Interviewer: What is the target?

Designer: Chloroplastic 30S ribosomal protein S8 from Rhodosorus marinus. Its site combines strand residues, including Ile97, Val99 and Phe114, with loops bearing Arg95 and the stretch from Glu100 to Asn109. Every structure and outcome here is a computational prediction, not an assay result.

Interviewer: The target sequence is: MRPPRMGKQMGFDHMSALLSRLNIAGRSGKATIKIPRSLEIQQTINVLLKEGFIRGVTPFGNGMYDHHYYKVHLKFDDKGLPVVKTARRISKPGRSIEVEIKYLPPCMNGLGIFLLKTRKYGVLSDKDARRLQADGELLGLVF

The starting nanobody is: EVQLVESGGGVVQPGGSLRLSCVASRISLSTDITAWYRQTPGNQRDWLATIIIKVPPMYADSVKGRFTVSRDNAKNTVYLQMNSLRPEDTALYYCRDYQSGYWGQGTLVTVSS

A model of the two together, with the target as the first chain:
Amino acid sequence: MRPPRMGKQMGFDHMSALLSRLNIAGRSGKATIKIPRSLEIQQTINVLLKEGFIRGVTPFGNGMYDHHYYKVHLKFDDKGLPVVKTARRISKPGRSIEVEIKYLPPCMNGLGIFLLKTRKYGVLSDKDARRLQADGELLGLVF
Amino acid sequence: EVQLVESGGGVVQPGGSLRLSCVASRISLSTDITAWYRQTPGNQRDWLATIIIKVPPMYADSVKGRFTVSRDNAKNTVYLQMNSLRPEDTALYYCRDYQSGYWGQGTLVTVSS
Repeated sequence: MRPPRMGKQMGFDHMSALLSRLNIAGRSGKATIKIPRSLEIQQTINVLLKEGFIRGVTPFGNGMYDHHYYKVHLKFDDKGLPVVKTARRISKPGRSIEVEIKYLPPCMNGLGIFLLKTRKYGVLSDKDARRLQADGELLGLVF
Repeated sequence: EVQLVESGGGVVQPGGSLRLSCVASRISLSTDITAWYRQTPGNQRDWLATIIIKVPPMYADSVKGRFTVSRDNAKNTVYLQMNSLRPEDTALYYCRDYQSGYWGQGTLVTVSS
């Protein structure tokens, strides 16, 4: 069995894949999604876990290439609905959107988060970016 | 070059309404984030409302229920409908396109008692 071609192709956007899979799997009721490992994905998953949007994350691989992927465990509320209602990519490769945190509003009045890629701290939620006064690239949003 | 032009400001009595427009050249406002801010002399720009395609609009608590942000794709225009205006709404109103980072020059709203 060969690993998926995701993340190995020029121009492939791992962040878009993560956010898209969160949307699709949540709506279909899937308990987990797989995503190729990268530093940006690791940092984003840590934010999602800290903010309570996912249940957990475990390393995943197919034998010889152990831990090439994360398995992300999705979170559902007591009614069986996905905790992640919407996950949307904002900045894309070649179309970076830089924001100043002081002008970035709370996502959905605080019910969601914006994901920012900061130079000093890596990927943060808008909540942590505001506390640390860190500007950055607006990667996307989750709520 | 990207240009953002706000319009629709003016003088209105308390309780009145105005509709502001933000028109962009060379970029599509329908695929990006557009937000409205306002500024009084000596203060920072305050966020009011944000519109992102396929996301519910977001509003600051101070204007929720009174202001509505909307979009006309055919005209590449984002609107701010302001109802039940109060004297404290007097300010210079700006739109911002987040992809370019550009601000418009602003449109003045005066709510005179």

Numbering is sequential along each chain, and edits always refer to the binder. What does p.Tyr98Asn in CDR3 do?

Designer: It ranks far higher and becomes the incumbent, our best design so far. Tyr98 lay against target Val99 and hydrogen-bonded to the target's Tyr103 backbone; Asn98 bonds to the target's Glu98 backbone instead. The binder shifts, gaining contacts with target Ile90, Ile97 and Pro105, so the benefit may come from the new pose.

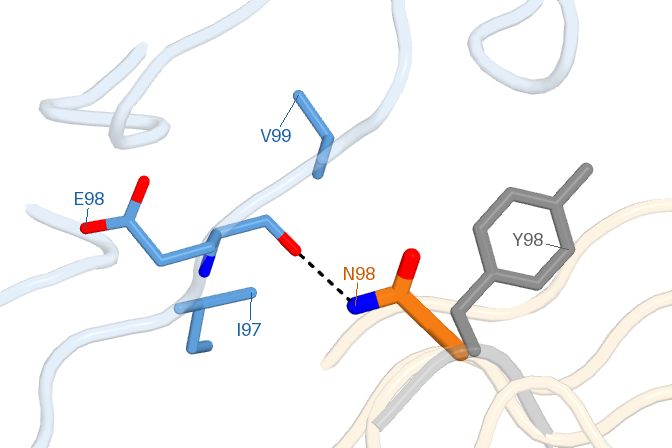
p.Tyr98Asn near target Ile97, Glu98 and Val99, with the old binder overlaid on the new pose, old side chain gray, new orange and target residues blue. These views use one predicted model apiece and draw its polar contacts as dashes; the text follows the consensus of the predictions, so the two can differ.

Interviewer: What about p.Ile53Trp, p.Pro56Trp, p.Met58Tyr and p.Arg96Met?

Designer: That design ranks far lower. No reliable pose emerges, so there are no new contacts to read. Three bulkier CDR2 residues may crowd the interface, and Met96 cannot keep Arg96's salt bridge to target Glu100, but the blame cannot be assigned.

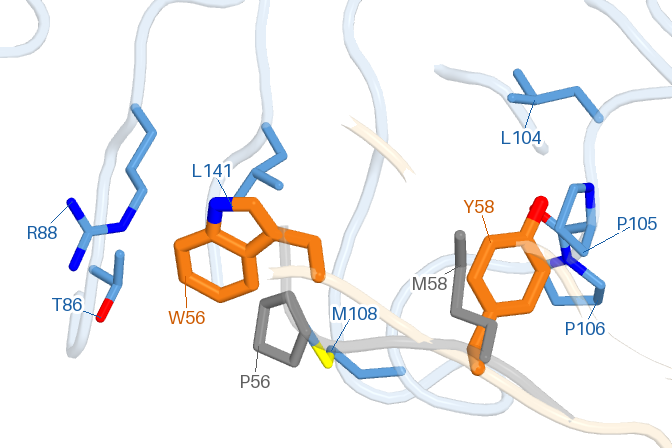
p.Met58Tyr and p.Pro56Trp overlaid on the earlier pose, near target Pro105 and Met108.

Interviewer: And p.Thr50Phe, p.Ile53Arg, p.Lys54Arg and p.Asn98Ile?

Designer: They are predicted to be tolerated, leaving the incumbent in place. Phe50 reaches target Leu104 as well as Pro105, while Ile98 gives up the backbone hydrogen bond, and both arginines only graze target Arg88. In the shifted pose, gains and losses seem to cancel.

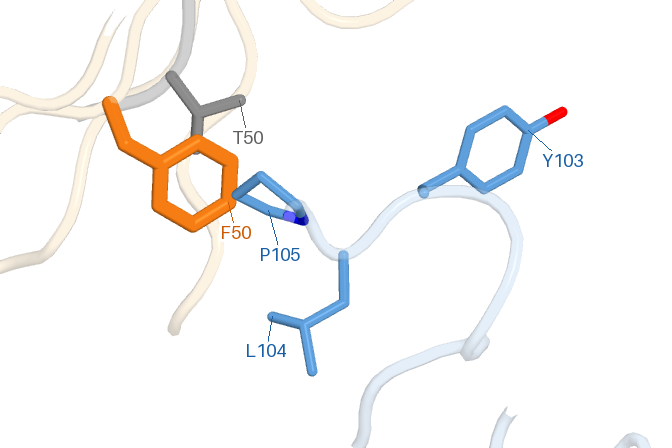
p.Thr50Phe beside target Tyr103, Leu104 and Pro105.

Interviewer: How do p.Leu29Gln, p.Ile33Met, p.Thr50Val and p.Asn98Phe fare?

Designer: This design is predicted to bind more tightly, and all four edits carry forward. As the pose shifts, CDR1 residue 33 moves from target Ile97 to Phe114 and Leu138. Val50 keeps the contact with target Pro105, Phe98 trades a hydrogen bond for contact with target Val99, and residue 29 still has no steady partner. Better hydrophobic matching is plausible, though no edit is isolated.

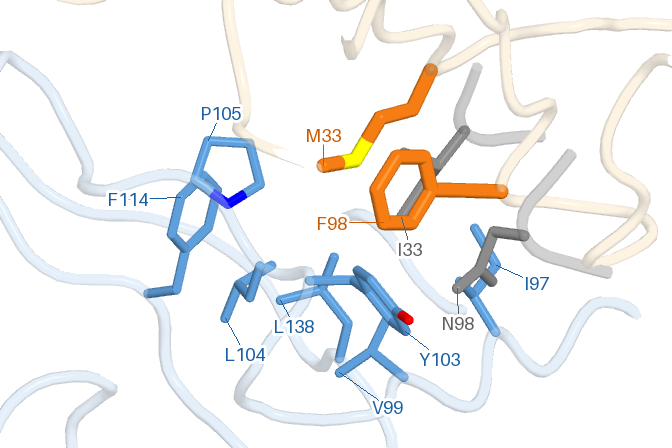
p.Ile33Met and p.Asn98Phe with target Val99, Phe114 and Leu138.

Interviewer: What happens with p.Asp32Arg in CDR1?

Designer: It is predicted to be harmless, but is not kept. The salt bridge to target Arg95 goes, and Arg32 sits near the target's positive Lys92 and Arg95. New hydrogen bonds to the target backbone at Arg89 and Ile90 may compensate.

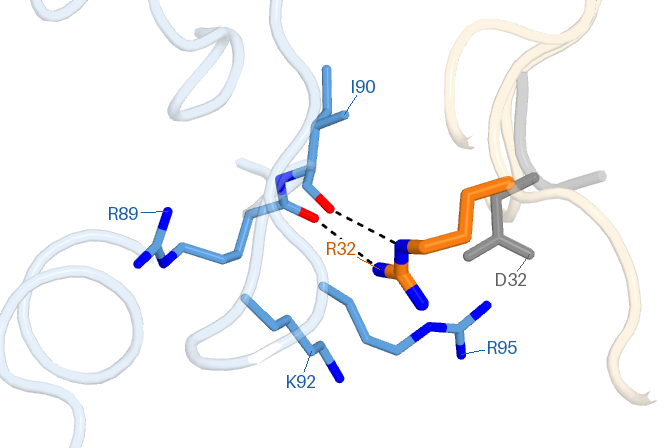
p.Asp32Arg among target Arg89, Ile90, Lys92 and Arg95.

Interviewer: And p.Ser30Lys, p.Met58Gln and p.Gln99Asp?

Designer: They are predicted to destabilize the complex. Gln58 gains hydrogen bonds to target Asn109 but loses methionine's contact with target Cys107. Asp99 loosens its hold on target Arg95 and Ile97, and Lys30 has no steady partner. The new polar bonds apparently do not repay the losses.

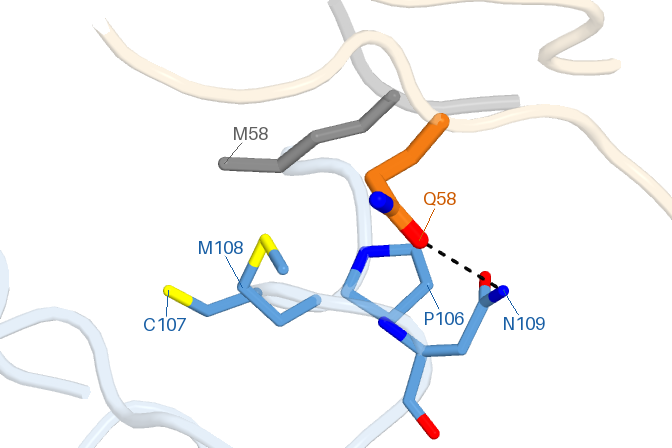
p.Met58Gln beside target Cys107, Met108 and Asn109.

Interviewer: What does p.Asp32Glu do?

Designer: It ranks level with the incumbent, which stays. Glu32 keeps the charge but loses steady contact with the target, suggesting the salt bridge to target Arg95 contributes little.

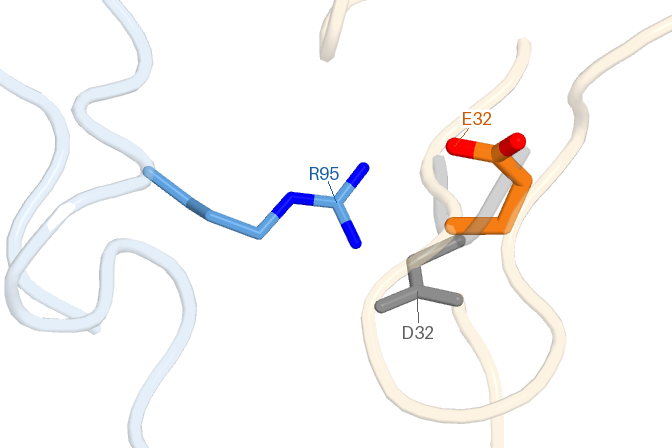
p.Asp32Glu with target Arg95.

Interviewer: How about p.Asp32Arg with p.Pro56Ile and p.Met58Trp?

Designer: The combination is predicted to be advantageous and becomes the incumbent. Trp58 keeps methionine's contacts with target Cys107 and Met108, reaches Phe114, and hydrogen-bonds to the Pro106 backbone. An indole suits such a site, offering both a broad nonpolar face and a donor. Ile56 only brushes target Met108, and Arg32 alone made no difference earlier, so Trp58 is the likeliest contributor, though it is not isolated.

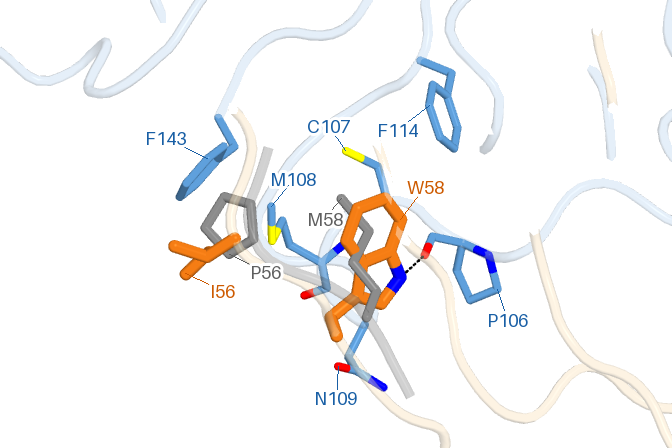
p.Met58Trp and p.Pro56Ile near target Pro106, Cys107, Met108 and Phe114.

Interviewer: Then p.Val50Trp, p.Trp58Met and p.Phe98Asp?

Designer: That design is predicted to bind much more weakly. The pose shifts, with Trp50 taking over the target's Cys107, Met108 and Phe114, and Met58 moving toward its Arg88 and Leu141. Asp98 leaves target Val99 for Pro105, and binder residues 58 and 37 lose their hydrogen bonds to the target backbone. Filling the same patch from another position may be no substitute.

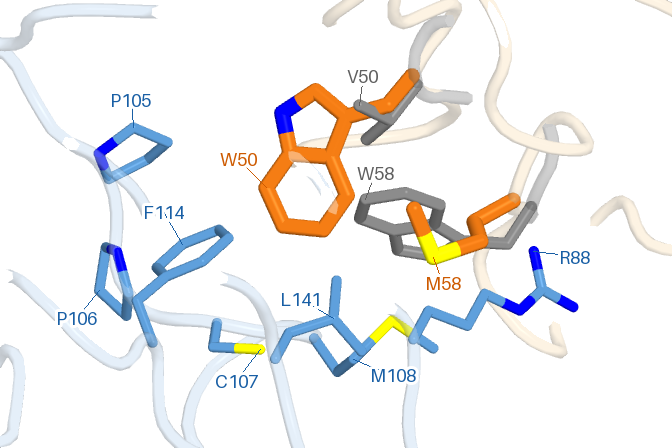
p.Trp58Met and p.Val50Trp near target Pro105, Met108 and Phe114, with the old binder overlaid on the new pose.

Interviewer: What of p.Arg32Gly, p.Lys54Arg and p.Tyr59Arg?

Designer: They are predicted to be tolerated, without displacing the incumbent. Gly32 removes the like-charge pairing with target Lys92 and Arg95, while Arg54 creates one with target Arg88, alongside a backbone hydrogen bond. Residue 59 keeps its backbone bond to target Asn109.

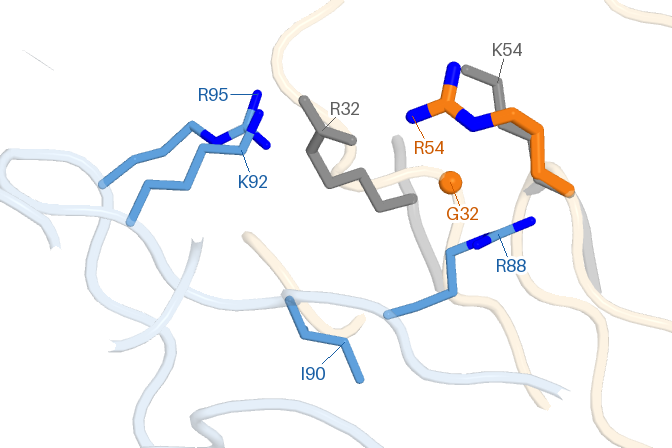
p.Arg32Gly and p.Lys54Arg with target Arg88, Lys92 and Arg95.

Interviewer: And p.Val50Ser in CDR2?

Designer: It is predicted to be severely damaging. Valine rested against target Pro105, which the smaller, polar serine scarcely reaches. Binder Met33 also loses target Leu138, and binder Arg96 loses its salt bridge. This single edit suggests that filling the space beside the proline supports the wider interface.

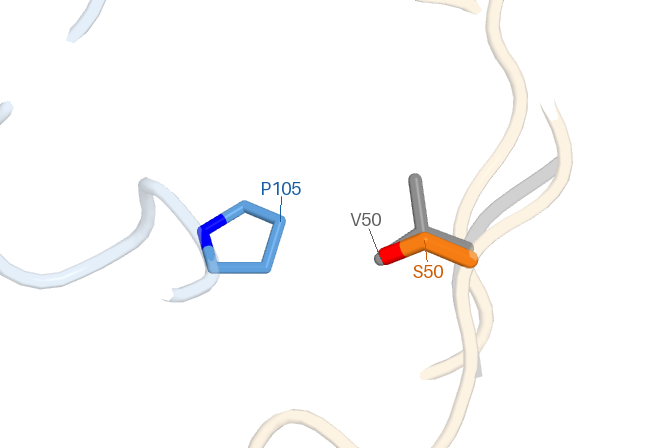
p.Val50Ser beside target Pro105.

Interviewer: How do p.Gln29Leu, p.Arg32Lys and p.Trp58Gln compare?

Designer: They rank far lower. Of tryptophan's partners, Gln58 keeps only target Met108, and neighboring binder Tyr59 loses its bond to target Asn109. Leu29 has no steady contact and Lys32 only skims target Ile90, so I suspect the lost tryptophan.

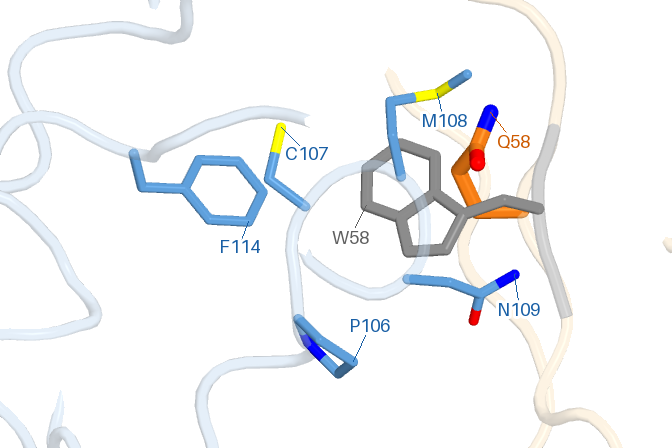
p.Trp58Gln near target Pro106, Cys107, Met108 and Phe114.

Interviewer: What about p.Ile52Val in CDR2?

Designer: It is predicted to be harmless, and the incumbent stands. Residue 52 exchanges target Phe114 for Ile90 and Leu141, apparently one hydrophobic contact serving as well as another.

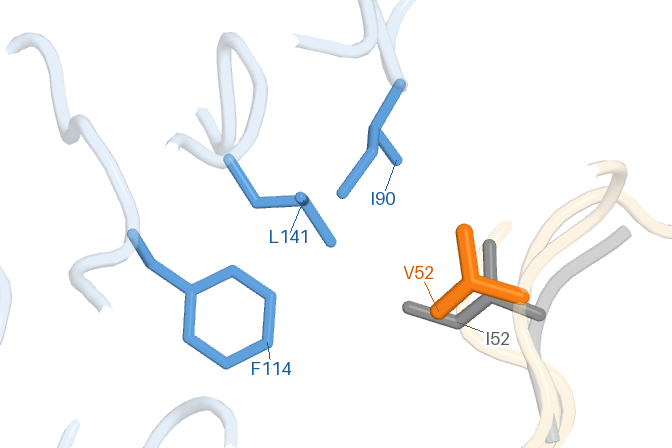
p.Ile52Val with target Ile90, Phe114 and Leu141.

Interviewer: And p.Tyr59Arg alone?

Designer: The ranking is essentially unchanged, so Tyr59 stays. Its hydrogen bond to target Asn109 uses the binder's backbone, which arginine supplies equally well.

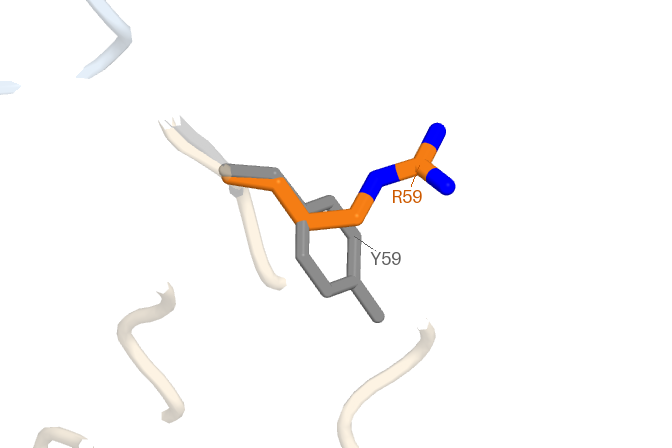
p.Tyr59Arg, with no target residue close enough to be drawn.

Interviewer: What do p.Arg32Pro, p.Lys54Gly and p.Gln99Asp do?

Designer: They are predicted to be tolerated, but are not adopted. Asp99 trades contact with target Ile97 for a salt bridge to Arg95, Pro32 removes a like charge, and Gly54's backbone bonds to target Arg88. Binder Arg96 loses its salt bridge and Met33 loses target Leu138, perhaps offsetting the gains.

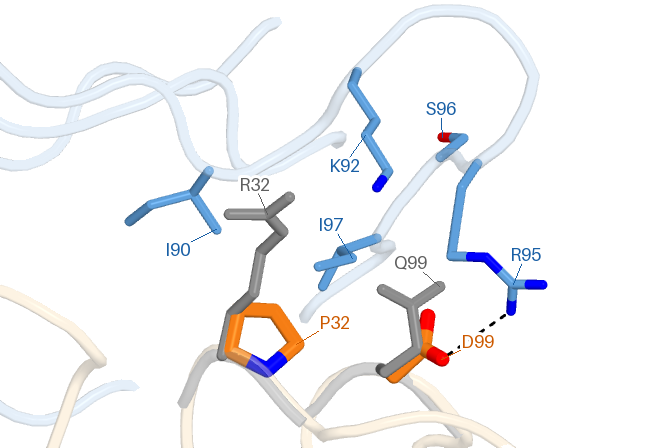
p.Gln99Asp and p.Arg32Pro near target Arg95 and Ile97.

Interviewer: And p.Val55Phe in CDR2?

Designer: It ranks about even, so Val55 remains. Where valine made only glancing contacts, the ring lies against target Thr86, Met108, Leu141 and Phe143, though binder Ile52 loses target Phe114. More contact brings no predicted gain here.

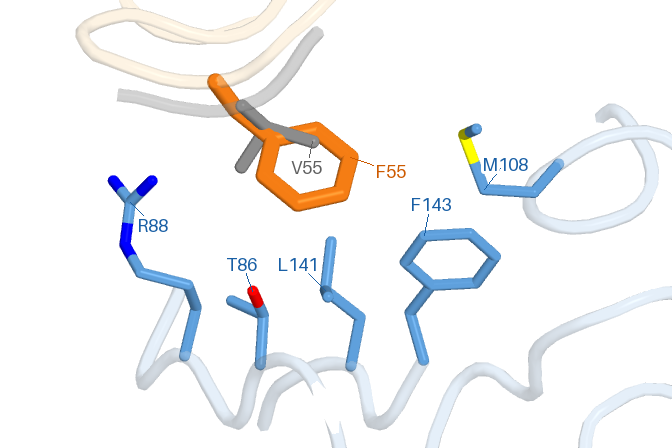
p.Val55Phe with target Thr86, Met108, Leu141 and Phe143.

Interviewer: How does p.Ile56Val fare?

Designer: It is predicted to be harmless, with no gain over the incumbent. Either side chain just brushes target Met108, so the missing carbon probably matters little.

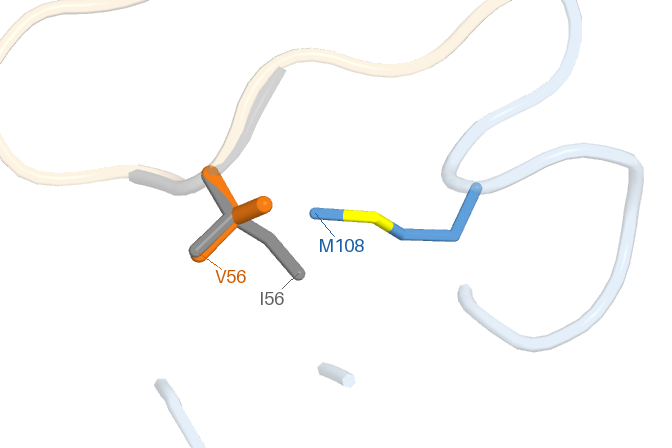
p.Ile56Val beside target Met108.

Interviewer: Which design is best overall?

Designer: The incumbent carrying p.Leu29Gln, p.Asp32Arg, p.Ile33Met, p.Thr50Val, p.Pro56Ile, p.Met58Trp and p.Tyr98Phe. It ranks far higher than the start, with a confidently predicted interface.

Its sequence is: EVQLVESGGGVVQPGGSLRLSCVASRISQSTRMTAWYRQTPGNQRDWLAVIIIKVIPWYADSVKGRFTVSRDNAKNTVYLQMNSLRPEDTALYYCRDFQSGYWGQGTLVTVSS

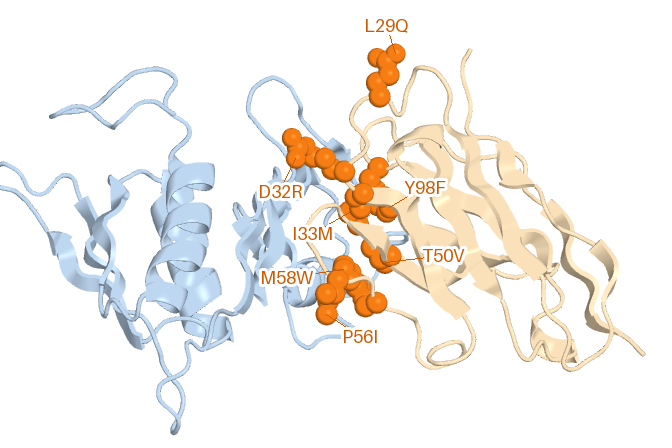
The final complex, with the target pale blue, the binder pale orange and side chains that differ from the start as orange spheres.

Interviewer: So what does this target want from a binder?

Designer: The predictions favor hydrophobic cover of its Pro105 to Met108 loop and nearby Phe114. On the binder, that means valine at 50, the best-supported preference, and tryptophan at 58, with Met33 and Ile52 also against target Phe114. Binder Phe98 and Gln99 cover target Val99 and Ile97, although position 98 accepts different chemistry in different poses.

The framework takes part too, with Trp47 against target Pro105 and Pro106, and Tyr37 and Trp103 against target Tyr103. Binder Arg96 pairs with target Glu100, though one design loses that bridge without ranking lower. Binder positions 32, 54, 55 and 59 are permissive, and charge matching near target Arg95 brings no clear reward.

The predictions argue against serine at binder position 50 and, less directly, against glutamine at 58, moving the tryptophan from 58 to 50, or adding several bulky CDR2 residues at once.